The target was the KH-like domain of the GTPase Der from Francisella tularensis subsp. mediasiatica.

Target sequence: KKITTADATCLMQLAVEAHSLPMVGKFRIKLKYAHVGGHNPPVIVIHGNQVSRLPNSYKRYLENFFREALDFRGTPIVFEFKQSE

Starting nanobody, numbered sequentially along the chain: EVQLVESGGGVVQPGGSLRLSCAASGFALSDNHMYWYRQAAGIERELIASILESGITYYVKSVKGRFTISRDNSENTMYLQMNSLRAEDTGLYYCAKRGPNYKYPPGSGGSGMGYWGQGTLVTVSS

Backbone model:
């Protein structure tokens, strides 16, 4: 199933609305946008500020959210988190 | 200009069904992510379902399996089929669309969305 950059960003926003980003000390972590970065396996690239501080539990939450929404049962998806400029 | 008009709300017994409609004008549904929200009295508006421009659907846990979002692109109308209704589903139901200058909202129920309908009331009571 094909996913667009607009879809990926929308799914990211839905995930954050459903489960708010954690505060990590004094750092404001912000997720800005998402896009497809590759195929076979699909690669979802998430850009944001302070993303290196994102807890692994939240990263797993985002990954599970995308897998469920995209109905990619049994299909590996690679997720990358990149610091935005 | 962009308009969203909800209809189909009403009074229904627990376990019953309703189908809500969201008639859109000023844009094509097929080119936009669309959202259903609801608001119970005294509570912040909550997202319940979305249909992405590609047709991918999303549901919150409280409605997944009971509600189905769909659209008819030829009628430019989105639907929410609500089955197995419960008292806690009572509220004002809105369809919504992002505006052109979308911002990331900081954890608010639909803050920064852009366009809302007037809402249609669903009352689930015996």
């Amino acid at each position: 199933k094909k996913i667009t950059t607009a879809d990926a960003t929308c799914l990211m926003q839905l995930a954050v609305e459903a489960h708010s980003l954690p505060m990590v000390g004094k750092f404001r972590i912000k997720l800005k946008y998402a896009h497809v970065g590759g195929h076979n396996p699909p690669v979802i690239v998430i850009h944001g500020n302070q993303v290196s501080r994102l807890p692994n539990s939240y990263k797993r939450y985002l990954e599970n959210f995308f897998r469920e929404a995209l109905d990619f049962r049994g299909t590996p998806i690679v997720f990358e988190f990149k610091q935005s400029e | 200009e962009v308009q969203l008009v909800e209809s189909g709300g009403g009074v229904v017994q627990p376990g019953g069904s309703l189908r809500l409609s969201c008639a859109a004008s000023g844009f094509a549904l097929s080119d936009n992510h669309m959202y259903w929200y609801r608001q119970a009295a005294g509570i912040e508006r909550e997202l319940i379902a979305s249909i992405l421009e590609s047709g991918i659907t999303y549901y919150v846990k409280s409605v997944k399996g009971r509600f189905t979002i769909s659209r008819d692109n030829s009628e430019n109308t989105m639907y929410l089929q609500m089955n197995s209704l419960r008292a806690e589903d009572t509220g004002l139901y809105y369809c919504a669309k992002r505006g052109p200058n979308y911002k990331y909202p900081p954890g608010s129920g639909g803050s920064g969305m852009g366009y809302w309908g007037q809402g249609t009331l669903v009352t689930v009571s015996s």

Every structure here was predicted, and every verdict on binding was computed from those structures rather than measured.

## Position 58

The first mutant had leucine in place of Tyr58, a CDR2 residue that rested against the target's Leu14 and Phe65. This sequence was predicted to bind far more loosely than the start, which remained the parent sequence. It could not be placed reliably on the target, so we can only infer that leucine lacked the reach or flat surface to cover that hydrophobic patch.

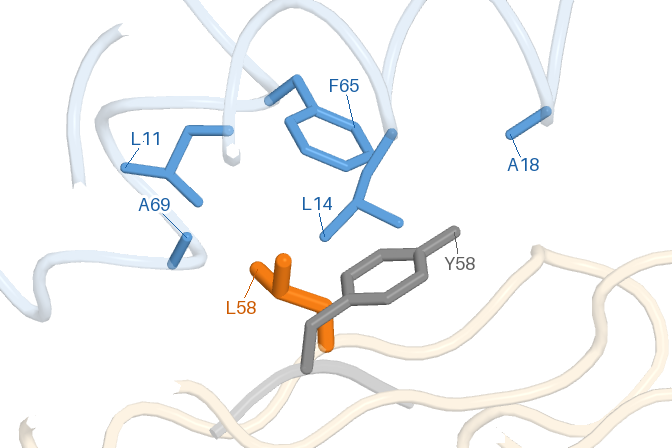
Leucine (orange) in place of Tyr58 (gray), with target residues including Leu14 and Phe65 in blue. Only one of the repeated predictions is pictured each time, with dashes for its possible hydrogen bonds; a bond that most other predictions lack is treated as absent in the text.

## Positions 106 and 109

Next came glycine in place of Pro106 and leucine in place of Gly109, at CDR3 positions with no lasting hold on the target. Together the swaps favored predicted binding, and this mutant became the parent sequence.

Gly106 made a backbone-to-backbone hydrogen bond with the target's Leu31, while Leu109 found no regular partner. The binder's Arg98 gained a salt bridge to Glu17, and its Tyr104 met Val16. Glycine's flexibility may have let the loop approach the target's strand, though neither swap was tested alone.

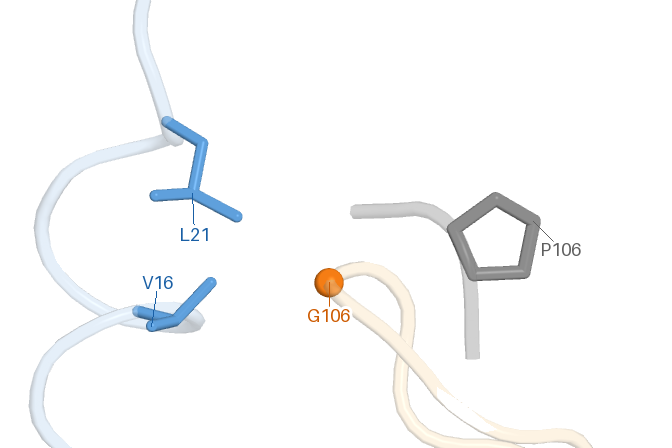
Glycine in place of Pro106 near target Val16 and Leu21, with the old binder laid onto the new pose.

## Positions 98 and 106

Now take lysine in place of Arg98 and proline in place of Gly106, the partners of the target's Glu17 and Leu31. Against the parent sequence, the prediction was worse. Lys98 hydrogen-bonded to the target's Gln13 instead, and Pro106 leaned on Lys30. Proline is rigid and has no backbone NH, which may explain the missing bond to Leu31, but either swap could have contributed to the decline.

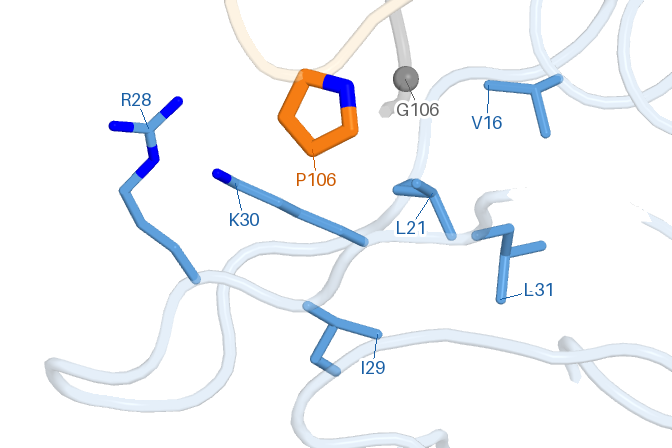
Proline in place of Gly106, with target residues including Lys30 and Leu31.

## Position 33

This mutant had isoleucine in place of His33, a CDR1 residue that touched the target's Ala6 and Cys10 and hydrogen-bonded to the Ala6 backbone. It was predicted to bind more loosely. The binder shifted, Ile33 landed on the target's Leu14, and the salt bridge to Glu17 disappeared. Isoleucine's side chain cannot hydrogen-bond, and the new seating probably offered too little in return.

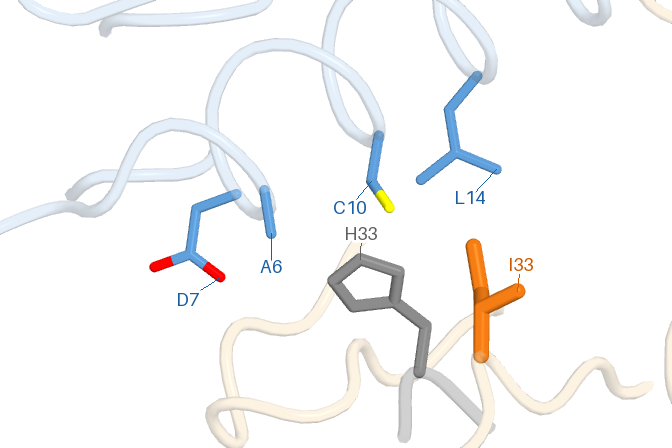
Isoleucine in place of His33, with target Ala6, Asp7, Cys10 and Leu14.

## Positions 98, 102 and 104

Here CDR3 received lysine in place of Arg98, histidine in place of Tyr102 and phenylalanine in place of Tyr104. The first two positions had engaged the target's Glu17, while Tyr104 had covered Met12, Gln13 and Val16 and hydrogen-bonded to the Leu31 backbone. The influence on predicted binding was about neutral, and the parent sequence stayed.

Lys98 and His102 let go of the target, and Phe104 moved to its Gln13, Leu14 and Glu17. The new packing may have offset the lost polar bonds.

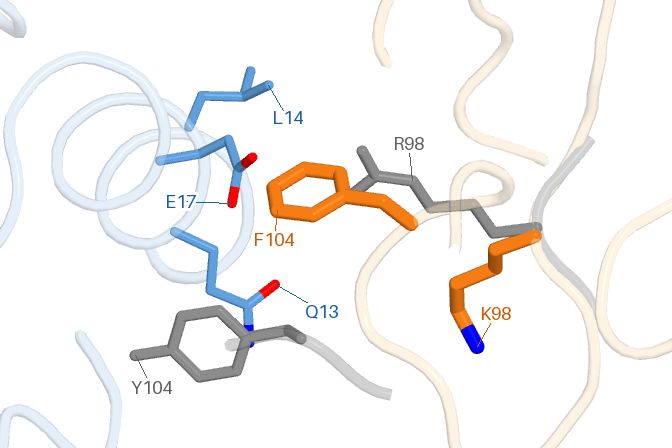
Phenylalanine in place of Tyr104 and lysine in place of Arg98 near target Gln13, Leu14 and Glu17, with the old binder laid onto the new pose.

## Position 98

What about isoleucine in place of Arg98, the salt-bridge partner of the target's Glu17? Compared with the parent sequence, the computed result was far worse. Ile98 held no consistent contact, the binder moved, and its Tyr104 left Gln13 and Val16. The previous mutant had lost the same bridge at little net cost, so the trouble may have been a branched side chain disturbing the base of CDR3.

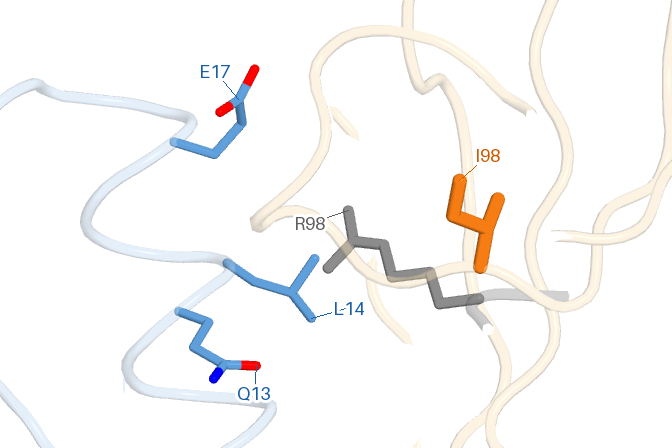
Isoleucine in place of Arg98, with target Gln13, Leu14 and Glu17.

## Positions 50 and 105

Then came phenylalanine in place of Ser50, which had grazed the target's Leu14, and asparagine in place of Pro105, which had rested on Glu17. The sequence containing both was predicted to bind much more loosely.

Phe50 reached the target's Leu11, Leu14 and Phe65, and Asn105 brushed Lys30, but the binder's His33 lost Ala6 and its Leu52 lost Cys10. The large ring may have wedged those contacts apart, or the loop may have missed proline's stiffness.

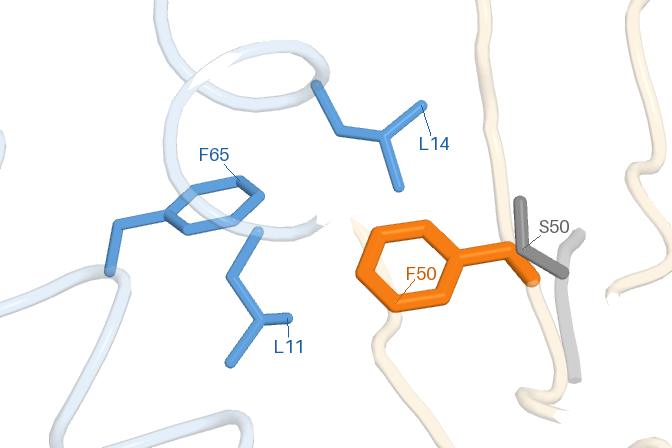
Phenylalanine in place of Ser50, with target Leu11, Leu14 and Phe65.

## Positions 54 and 56

This mutant put arginine in place of Ser54 and valine in place of Ile56. The serine had hydrogen-bonded to the target's Asp7, and the isoleucine had lain against Asp7 and Leu70. These CDR2 swaps strongly disfavored predicted binding. No trustworthy arrangement emerged, so contacts could not explain why. Arginine might seem a natural partner for aspartate, but it may have been too long for serine's spot.

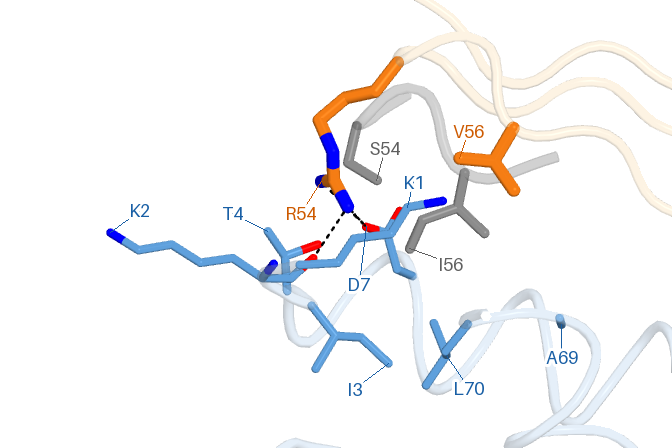
Arginine in place of Ser54 and valine in place of Ile56, with target residues including Asp7 and Leu70.

## Positions 30, 33 and 107

Consider glutamate in place of Ser30, valine in place of His33 and tyrosine in place of Gly107. Ser30 had no regular partner, His33 held the target's Ala6 and Cys10, and Gly107 skimmed Lys30. The prediction roughly matched that of the parent sequence, which was retained.

Glu30 stayed unengaged, Val33 kept the packing without the hydrogen bond, and Tyr107 lay against the target's Lys30 and hydrogen-bonded to it. The binder shifted, gaining bonds to the target's Lys1, Thr4 and Asp7 but losing the Glu17 salt bridge. Gains and losses plausibly cancelled.

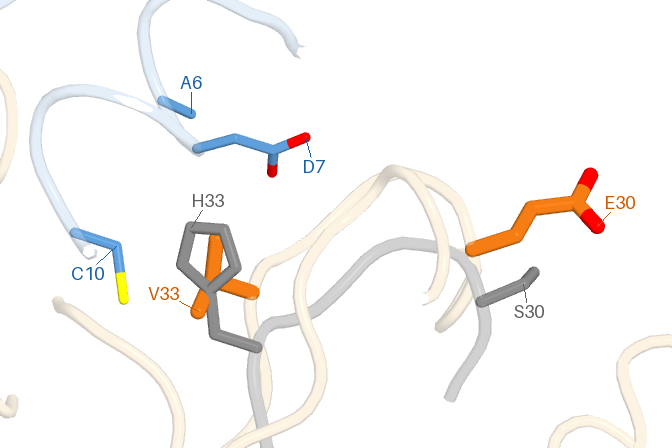
Valine in place of His33 and glutamate in place of Ser30, with target Ala6, Asp7 and Cys10.

## Positions 56 and 106

Next were leucine in place of Ile56, which had touched the target's Asp7 and Leu70, and glutamate in place of Gly106, the backbone partner of Leu31. By the prediction, this sequence probably bound more loosely. Leu56 kept only Asp7, Glu106 came away from the target, and the binder's Lys64 lost its salt bridge to Glu68. Either swap could have loosened the fit.

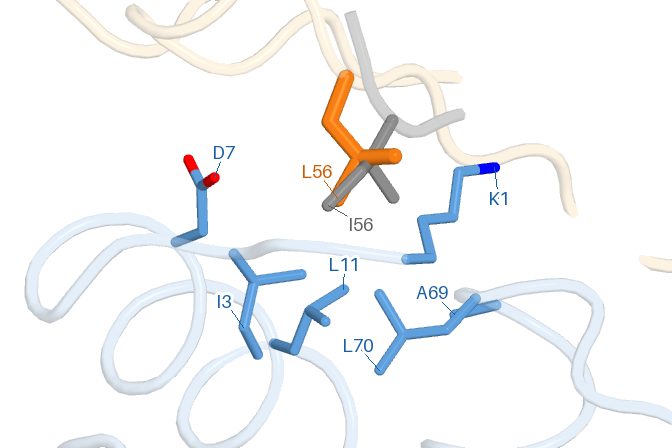
Leucine in place of Ile56, with target residues including Asp7, Ala69 and Leu70.

## Positions 33 and 53

Here we had phenylalanine in place of His33, beside the target's Ala6 and Cys10, and tyrosine in place of Glu53, which had sat near the like-charged Asp7. The pair disfavored modelled binding.

Phe33 preserved the packing but not the bond to Ala6, and Tyr53 made a backbone hydrogen bond with Asp7. The binder's Ile56 lost Asp7, and its Arg98 lost the salt bridge. Any relief of charge repulsion apparently fell short of those costs.

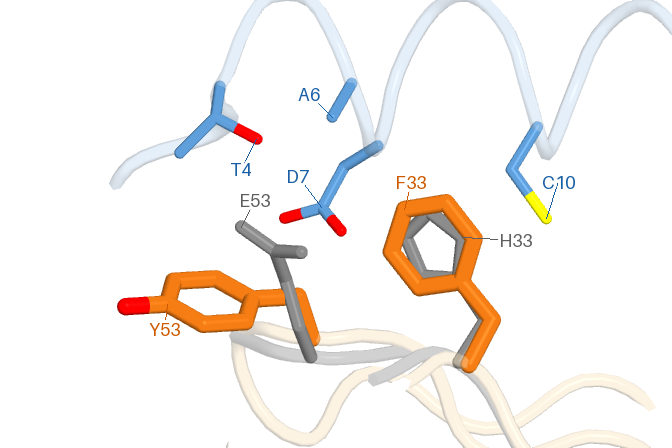
Phenylalanine in place of His33 and tyrosine in place of Glu53, with target Thr4, Ala6, Asp7 and Cys10.

## Positions 98, 104 and 112

This mutant combined alanine in place of Arg98, tryptophan in place of Tyr104 and leucine in place of Gly112. Arg98 had paired with the target's Glu17, Tyr104 had engaged Met12, Gln13, Val16 and Leu31, and Gly112 had no stable contact. It was predicted to be better than the parent sequence and took over that role.

Trp104 spread across those same four target residues, Leu112 grazed Gln13, and Ala98 had no partner. The binder's Leu109 gained a backbone hydrogen bond with Glu17. The broader ring and that bond may have outweighed the lost salt bridge, although the credit belonged to the swaps as a group.

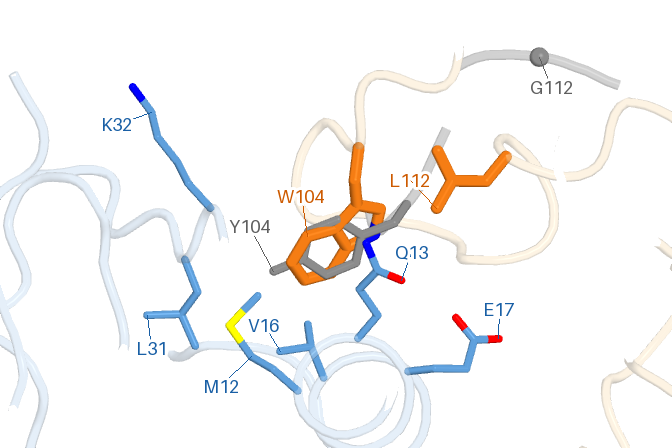
Tryptophan in place of Tyr104 and leucine in place of Gly112, with target residues including Met12, Gln13, Val16 and Leu31.

## Positions 53 and 111

Then came glutamine in place of Glu53, which lightly touched the target's Thr4, Ala6 and Asp7, and lysine in place of the unengaged Ser111. This sequence was predicted to bind about as tightly and was not carried forward. Gln53 only brushed Ala6 and Asp7, and Lys111 found no partner, suggesting that both lay at the margins of the interface.

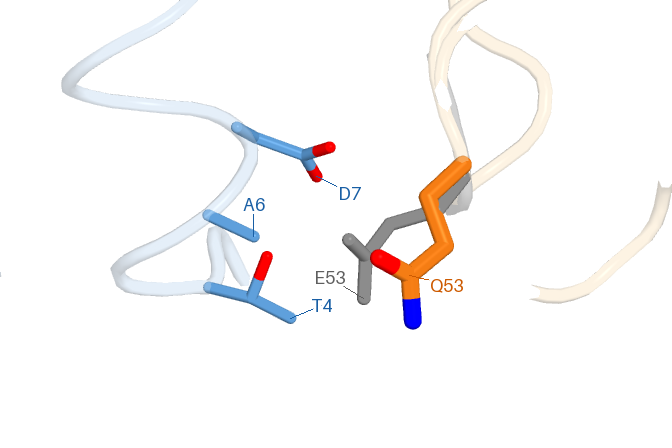
Glutamine in place of Glu53, with target Thr4, Ala6 and Asp7.

## Positions 33, 104 and 109

Now take methionine in place of His33, isoleucine in place of Trp104 and tyrosine in place of Leu109. On the target, His33 had held Ala6 and Cys10, Trp104 the patch around Val16, and Leu109 Glu17. These swaps heavily disfavored predicted binding.

The binder shifted, and Met33 kept the packing without the hydrogen bond. Ile104 moved to the target's Gln13 and Leu14, while Tyr109 left Glu17 for Gln13 and Val16. Losing a broad ring and the hydrogen bonds together was probably too much.

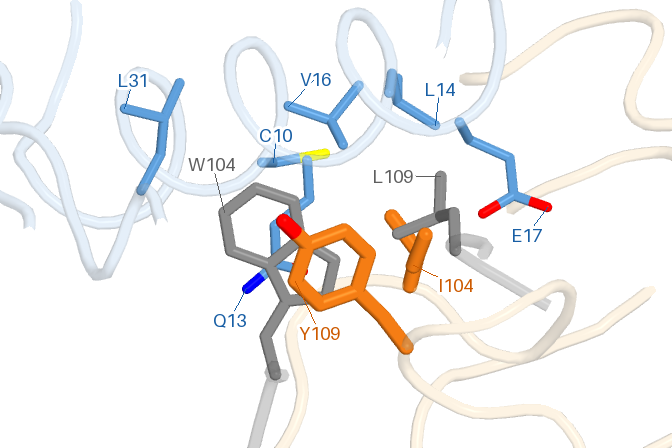
Isoleucine in place of Trp104 and tyrosine in place of Leu109 near target Gln13, Leu14, Val16 and Glu17, with the old binder laid onto the new pose.

## Positions 35 and 106

This mutant had tryptophan in place of Tyr35, which rested on the target's Cys10, and valine in place of Gly106, which by now just skimmed Val16. Against the parent sequence, the prediction was worse. Trp35 touched both Cys10 and Leu14, while Val106 held nothing consistently. The contacts did not explain the decline, though valine may have restricted the loop's shape.

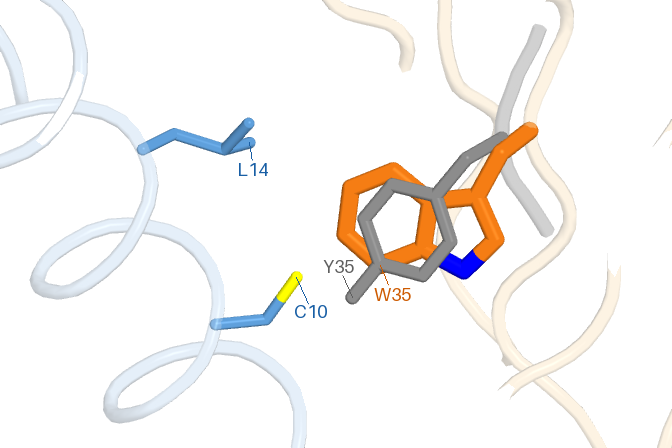
Tryptophan in place of Tyr35, with target Cys10 and Leu14.

## Position 102

Here the swap was histidine in place of Tyr102, which no longer had a lasting target contact. The sequence containing it was predicted to bind slightly more tightly and was kept. His102 also stood clear of the target, so the contacts offered no reason for the small gain.

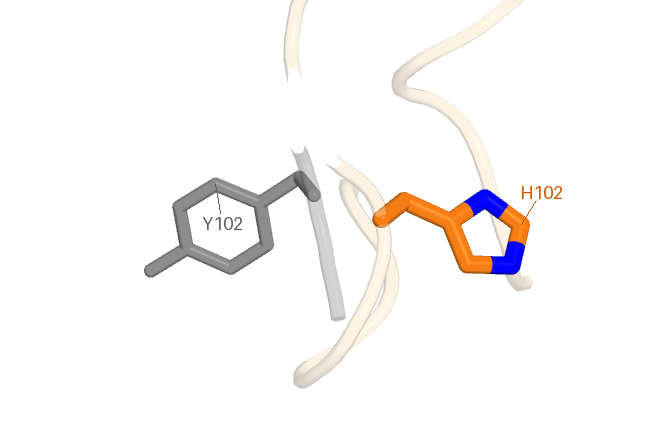
Histidine in place of Tyr102, with no target residue near enough to draw.

## The overall picture

That last mutant was the best design, predicted to be far better than the start, with a confidently modelled interface. Its changed residues were Ala98, His102, Trp104, Gly106, Leu109 and Leu112, all in CDR3.

Final sequence: EVQLVESGGGVVQPGGSLRLSCAASGFALSDNHMYWYRQAAGIERELIASILESGITYYVKSVKGRFTISRDNSENTMYLQMNSLRAEDTGLYYCAKAGPNHKWPGGSLGSLMGYWGQGTLVTVSS

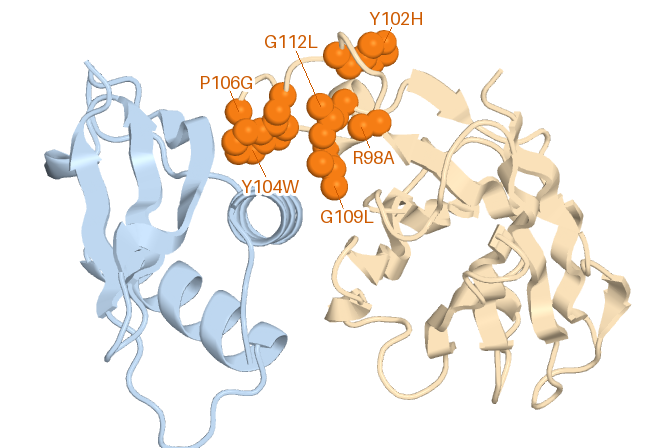
The final complex, with the target pale blue, the binder pale orange and side chains that differ from the start as orange spheres.

So what did this target want? The predictions favored hydrophobic cover for its helices, edged with polar bonds. The binder's aromatic Tyr58 covered Leu14 and Phe65, Leu52 and Tyr35 met Cys10, and Ile56 lay against Asp7 and Ala69. Around them, His33 bonded to the target's Ala6 backbone, the small Ser54 to Asp7, and the positive Lys64 to Glu68.

In CDR3, the predictions favored a broad aromatic at 104 over the target's Met12, Gln13 and Val16, a flexible glycine at 106, and leucine at 109 beside Glu17, though each arrived with other swaps. A salt bridge from binder position 98 was dispensable in that setting.

The clearest things to avoid, each predicted to hurt on its own, were leucine at binder position 58 and isoleucine at 33 or 98. Combined swaps also cautioned against bulk at 35, 50 or 54, replacing Gly106, and giving up the ring at 104.